# Side-chain swaps in a minibinder against a Pseudonocardiaceae DNA primase

This site on a Pseudonocardiaceae DNA primase mixes nonpolar side chains, charged groups and exposed backbone across helix, strand and loop. A binder has to cover the nonpolar surface while compensating any polar groups it removes from water.

Target sequence: MTQPAPAWLRELAAARAHYEETFGWPVAVQVGQRQLAVALGQVLDAITMPAGLADQVNQQLGIAMLSGPVIAHPDGGRWTFLTQAATMMRGDLVDGLDGREVRHAGAGAYTVVPTESGDGGWRWISEPRPHQMLPSAYAVIATARRLCAASAAA

Starting 83-residue minibinder: NNPEGYKEMSIEELQYAIMELEAISKKLKKAGKMSKSSQLNAIVFNFIGAMRQDVKDLFIKKGSIEAVIEVLKKRLKEVEEAQ

The predicted pose of the binder on its target:
Amino acid sequence: MTQPAPAWLRELAAARAHYEETFGWPVAVQVGQRQLAVALGQVLDAITMPAGLADQVNQQLGIAMLSGPVIAHPDGGRWTFLTQAATMMRGDLVDGLDGREVRHAGAGAYTVVPTESGDGGWRWISEPRPHQMLPSAYAVIATARRLCAASAAA
Amino acid sequence: NNPEGYKEMSIEELQYAIMELEAISKKLKKAGKMSKSSQLNAIVFNFIGAMRQDVKDLFIKKGSIEAVIEVLKKRLKEVEEAQ
């Protein structure tokens, strides 16, 4: 009697299950937008910044052995770093970085995570790995601060 | 609390909710047969906590996952027949 769910919906449901089973991430299917989003604030938080700065931050984190998952937004202009949840962070985490468009998101927020098909233009810059230790949000932001300060001096 | 909110769900939202609830129900039955009560509790809290609010409101009214599945399947049939 009822029609079977369309393939795209079954694929999203499977991708959500994969993120949860492999990484322990609380991913939800956003049916109306046909995308996956991870709920922030419990397991992980997010730091978003312009792609140019983000690329430099990611290189420095890699050198420091602190690299983690990084997502490119569809327009290519911003990257999002997935970090450990910041359980007692104050509102000054990104203080002084508003002019550099560095933003922190935690409890009550979501961020889109890529699907294997890449629909919507969200893609991994750095893919997550099973059992990976995520960087702290502080480490990501401190690296951004250093790079912004160095850029201003130049 | 809005236990009637499920009536505004689209066909795809209903299909997804049914798929997830059936997967949860299957996991609960498997865990129960293996007498793993702590796993049962974790499955219930994790999946019910992740469900959309109108499904959670319906669950509060109905008291069981299976009853919610049946309500959503009936609603899905009604919506499909109205097309």

All structures and binding changes here are computed by a model, and none is measured. Each design is made from the best one so far, called the template, and compared with it.

## Q15Y

Binder Q15, in helix 2, hydrogen-bonds to the backbone of target Q3 and touches A5. The Q15Y variant is predicted to engage the target less strongly than the template does.

Tyrosine keeps the bond and spreads over target Q3 through P6, but binder Y16 loses target A13. The ring may gain its contacts at its neighbor's expense.

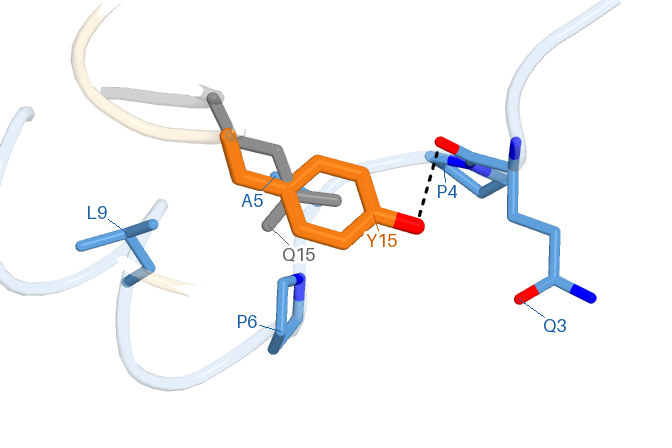
Q15Y beside target Q3 through P6, with the old side chain gray, the new one orange and target residues blue. Throughout, dashed lines are the polar contacts of just the one model drawn; a bond that most other predictions lack is treated as absent in the text.

## E13D+Y16N+K77E

In helix 2, binder E13 touches target V31, and Y16 lies against target L9, A13, V29 and V31. Binder K77, in helix 5, meets target M1. Predicted binding under these swaps is severely impaired.

No reliable pose emerges. Removing the ring from a nonpolar patch is a plausible cause, though the swaps are not separated.

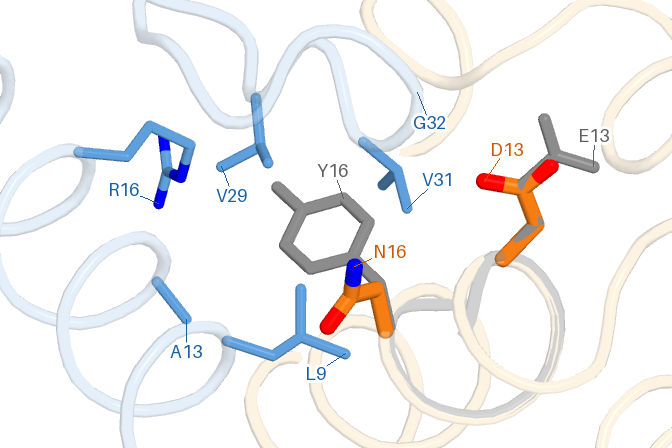
Y16N+E13D laid onto the template's pose, near target L9, A13, V29 and V31.

## E12D+E13Y+E80M

Binder E12 touches target W8 and binder E13 touches target V31, while E80 in helix 5 meets target T2 and bonds to the Q3 backbone. The predicted result is a setback.

D12 and Y13 keep the same partners, but M80 only grazes target Q3. Losing the backbone hydrogen bond may contribute.

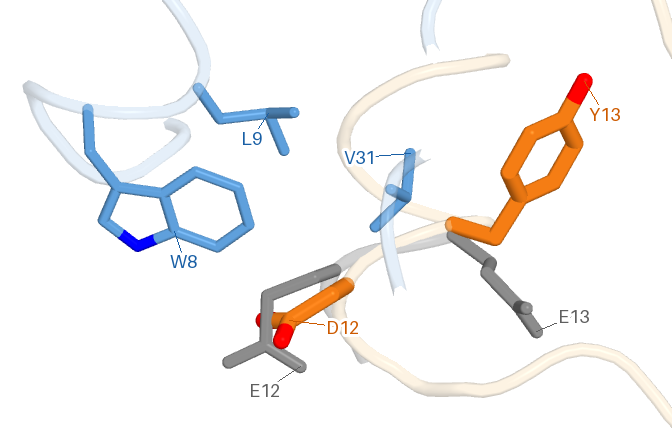
E12D+E13Y with target W8, L9 and V31.

## M19V+E20R+K77G

Binder M19 rests on target A5 and L9, binder E20 forms a salt bridge with target R16, and binder K77 meets target M1. The swaps loosen the modelled grip.

V19 and G77 make only marginal contact, and R20 puts a positive charge beside target R16. Both thinner packing and repulsion could be responsible.

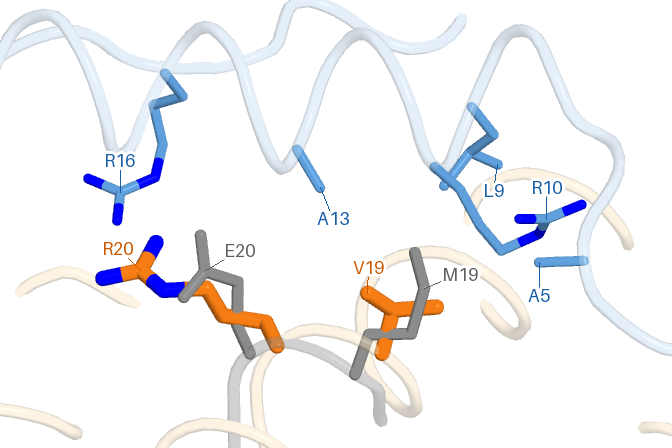
M19V+E20R with target A5, L9, A13 and R16.

## Q15W+K77M+E80Y

Binder Q15, K77 and E80 hold the target's N-terminal segment, with Q15 and E80 bonding to its backbone. This variant is expected to bind less strongly than the template.

W15 covers more of the segment, but both backbone bonds disappear. The pose shifts, breaking the salt bridge to target R16 and the contact between binder Y16 and target A13. Bulk seems a poor substitute for polar pairing here.

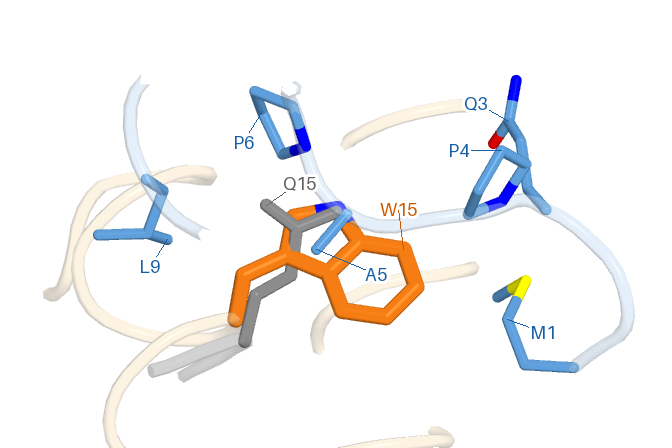
Q15W with target M1 and Q3 through P6.

## E20A+I48S+E81A

Binder E20 pairs with target R16, whereas binder I48, in a loop, and E81, in helix 5, have no stable partner. Predicted binding is improved, and this design becomes the template.

A20 gives up the salt bridge and A81 remains unengaged, but S48 meets target Y110. Binder F45 and M51 now reach target E20 and V31, respectively. The smaller side chains may allow a broader fit, although no single swap can be credited.

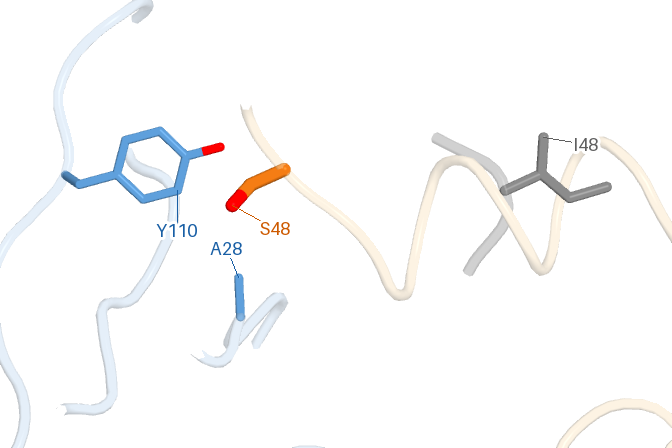
I48S near target A28 and Y110, with the old binder laid onto the new pose.

## E13Y+Q15V+L76N

Binder E13 touches target V31, Q15 bonds to the target backbone at Q3 and P4, and L76 touches target T2. In sum, the model predicts a large setback.

The variant cannot be placed with confidence. Valine has no side-chain hydrogen bonding and asparagine is more polar than leucine, so the hold on the target's N-terminus may suffer.

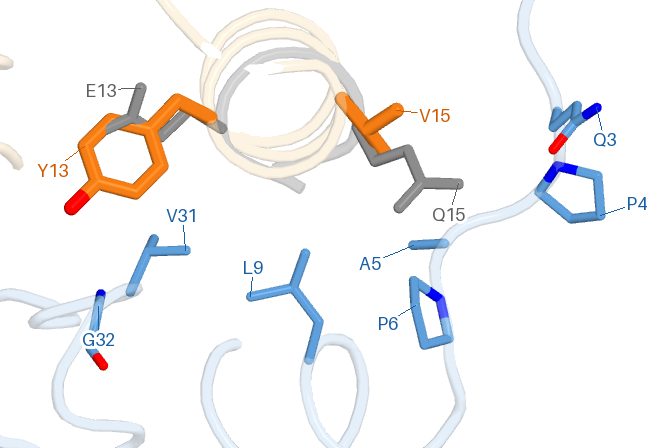
Q15V+E13Y with target Q3, P4, A5 and V31.

## F45W

Binder F45, in helix 3, lies against target E20 and P26. Swapping it for tryptophan tightens the predicted grip, and F45W joins the template.

W45 keeps the proline contact and hydrogen-bonds to target E20. The indole probably suits this spot because it combines an aromatic face with an NH donor, which phenylalanine lacks.

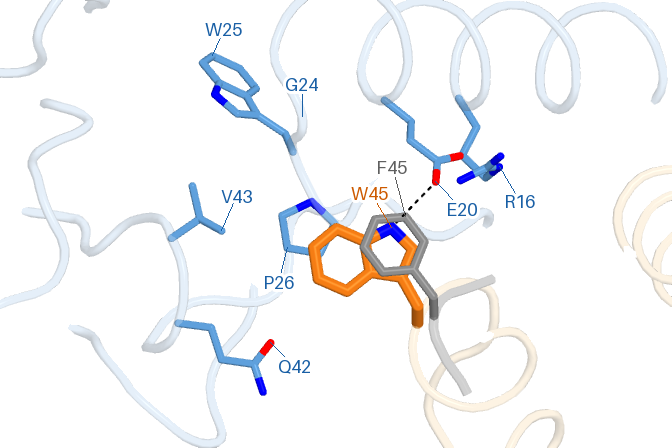
F45W with target E20, P26 and their neighbors.

## M19Q+N46D+M51F

Binder M19 now touches target A13, N46 hydrogen-bonds to target R16, and M51, in helix 4, touches target V31. The variant is computed to engage the target far less strongly than the template does.

With no dependable pose, contacts cannot explain the loss. Added polarity at binder position 19 and a rigid ring at 51 are among the possibilities.

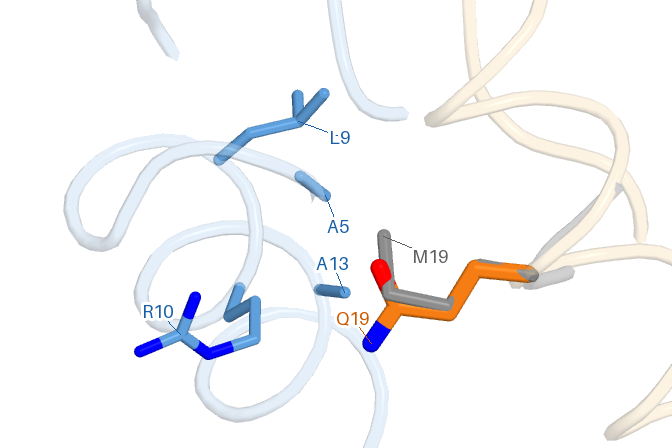
M19Q laid onto the template's pose, near target A5, L9, R10 and A13.

## E13H+M19Y+K27L

Along helix 2, binder E13 touches target V31, M19 touches target A13, and K27 forms a salt bridge with target E20. Modelled binding is greatly impaired.

H13 keeps its partner, Y19 reaches target A5, R10 and A13, and binder E12 gains a salt bridge with target R34. However, L27 disengages, binder Q15 loses target Q3 and A5, and binder Y16 loses target A13. The bulky Y19 may be displacing its neighbors.

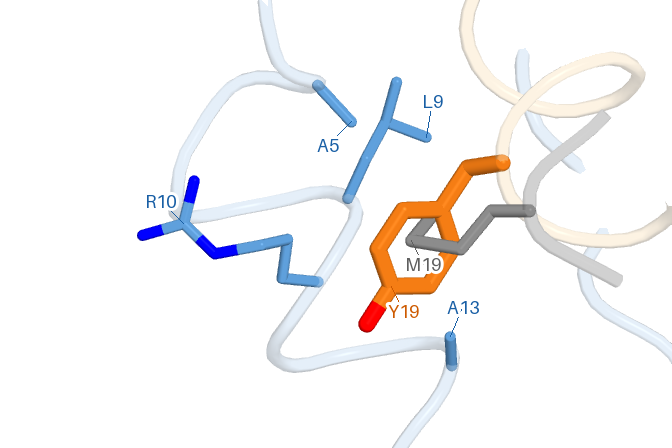
M19Y with target A5, L9, R10 and A13.

## E12R

Binder E12 leans against target W8. Reversing its charge is a neutral change in the prediction, so the template stays.

R12 keeps that contact and adds target P6, while binder M19 gains target L9. Charge appears to matter little at this position.

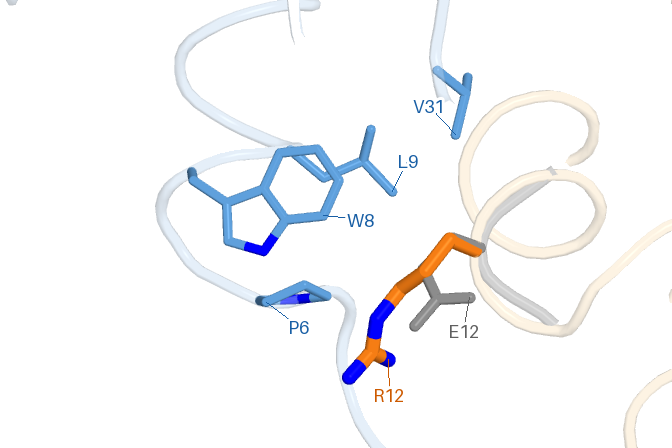
E12R with target P6 and W8.

## Y16H+W45V+R52N

Binder Y16 covers the nonpolar patch, W45 engages target E20 and P26, and R52 brushes target Y110. These swaps sharply loosen the computed grip.

H16 misses target A13, V45 loses the hydrogen bond and only skims target P26 and Q42, and N52 has no lasting contact. Shrinking either aromatic residue could explain the loss.

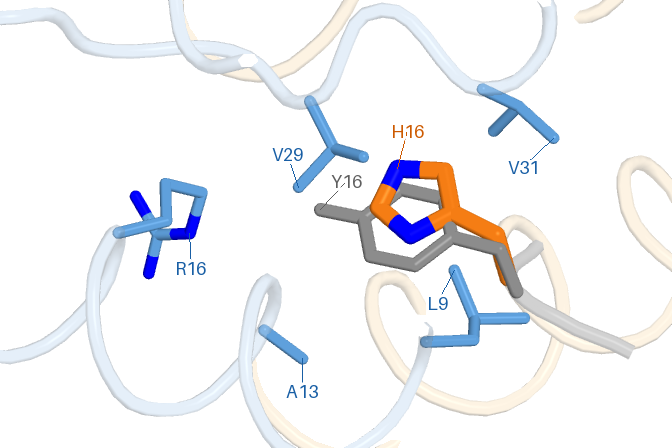
Y16H with target L9, A13, V29 and V31.

## Y16H

Binder Y16, which contacts target L9, A13, V29 and V31, is now swapped alone. The variant is predicted to bind far less strongly than the template.

H16 again misses target A13, binder M19 moves from target A13 to A5 and L9, and binder M51 leaves target V31. Binder K27 also ends up near the like charge of target R16. The smaller, more polar ring probably underfills the patch and unsettles the surrounding fit.

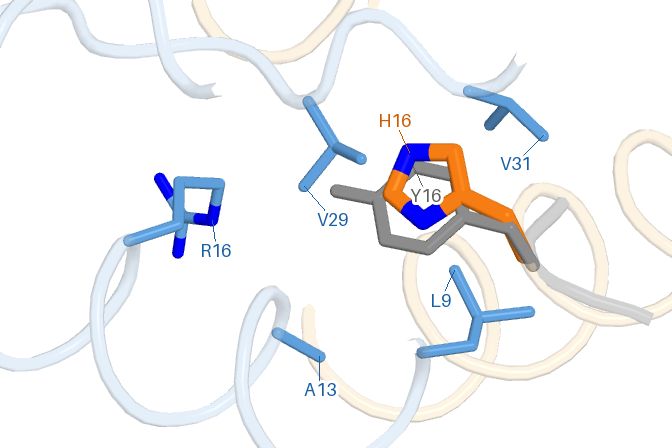
Y16H with target L9, A13, R16, V29 and V31.

## E12F+K27N+K77R

Binder E12 touches target W8, K27 pairs with target E20, and K77 now meets target T2. Predicted binding is preserved, and the template is unchanged.

F12 adds target P6 and R77 keeps its partner, while N27 loses the salt bridge. Binder M19 gains target L9, and binder R52 bonds to target Y110. The bridge is either dispensable or offset by these gains.

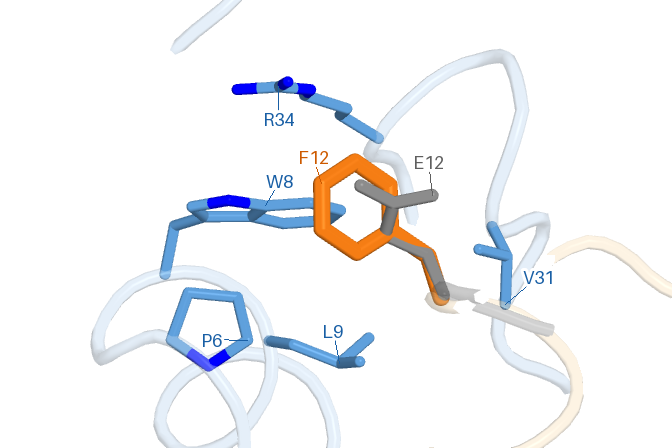
E12F with target P6, W8 and R34.

## S48I+I60L+K61H

Binder S48, which touches target Y110, reverts to isoleucine, while I60 and K61 in helix 4 have no regular target partner. The computed result is a large setback.

None of the new residues holds a contact, and binder K27 and W45 lose theirs. Together with E20A+I48S+E81A, this suggests that serine helps seat the region, though neither design isolates it.

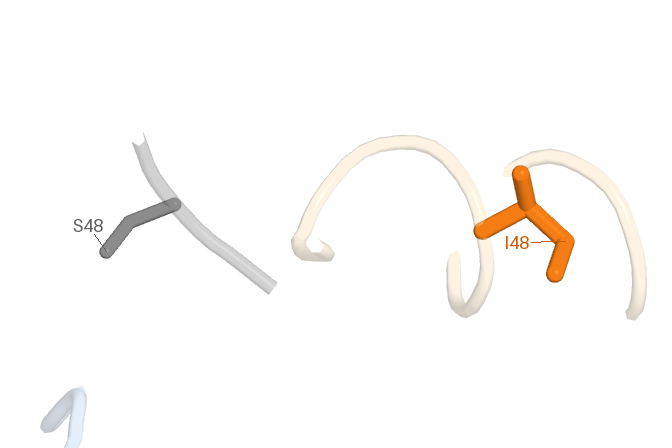
S48I with the old binder laid onto the new pose and no target residue near enough to draw.

## Q83N

Binder Q83, the C-terminal residue, makes no persistent target contact. Shortening it leaves the predicted grip about as it was, and the swap is not kept.

N83 is also unengaged, which likely explains the indifference.

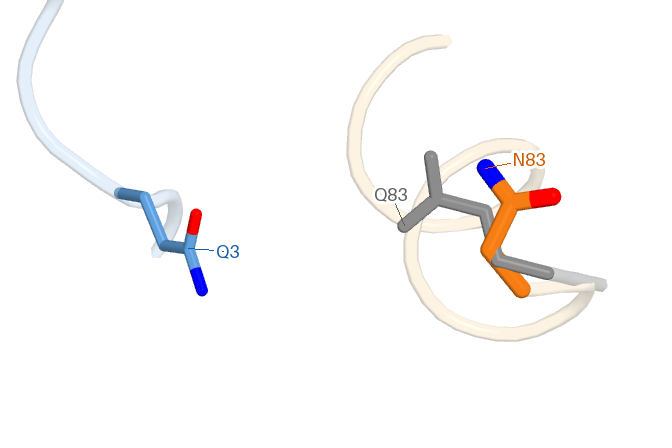
Q83N with target Q3.

## E20A+F45W+I48S+E81A

The best design carries these four swaps and is predicted to bind far better than the starting one, with a confidently modelled interface.

Final sequence: NNPEGYKEMSIEELQYAIMALEAISKKLKKAGKMSKSSQLNAIVWNFSGAMRQDVKDLFIKKGSIEAVIEVLKKRLKEVEAAQ

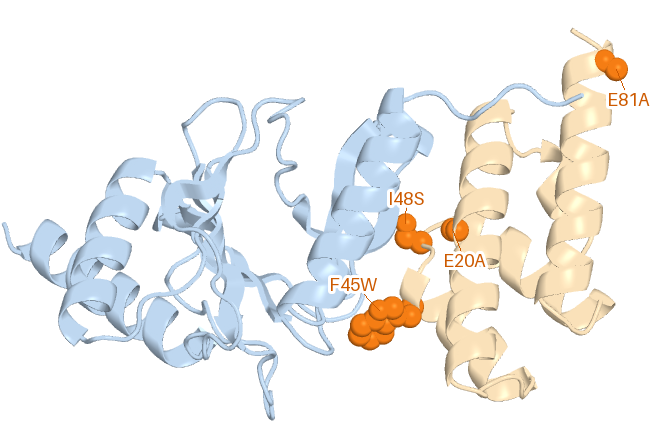
The final complex, with the target pale blue, the binder pale orange and the swapped side chains as orange spheres.

The predictions favor two aromatic anchors on the binder, both supported by single swaps: tyrosine at 16 over target L9, A13, V29 and V31, and tryptophan at 45, covering target P26 while donating a hydrogen bond to target E20. They also favor polar binder Q15 along the target's N-terminal backbone. Evidence from combined swaps points to keeping binder E80 on that backbone, a small serine at 48 beside target Y110, and flexible methionines at 19 and 51.

Binder position 12 tolerates arginine or phenylalanine, and the salt bridges from positions 20 and 27 appear replaceable. The predictions disfavor smaller polar residues at 16, bulky rings at 15 and, less certainly, positive charge facing target R16. Extra contacts are not expected to help when they displace the ones that seat the binder.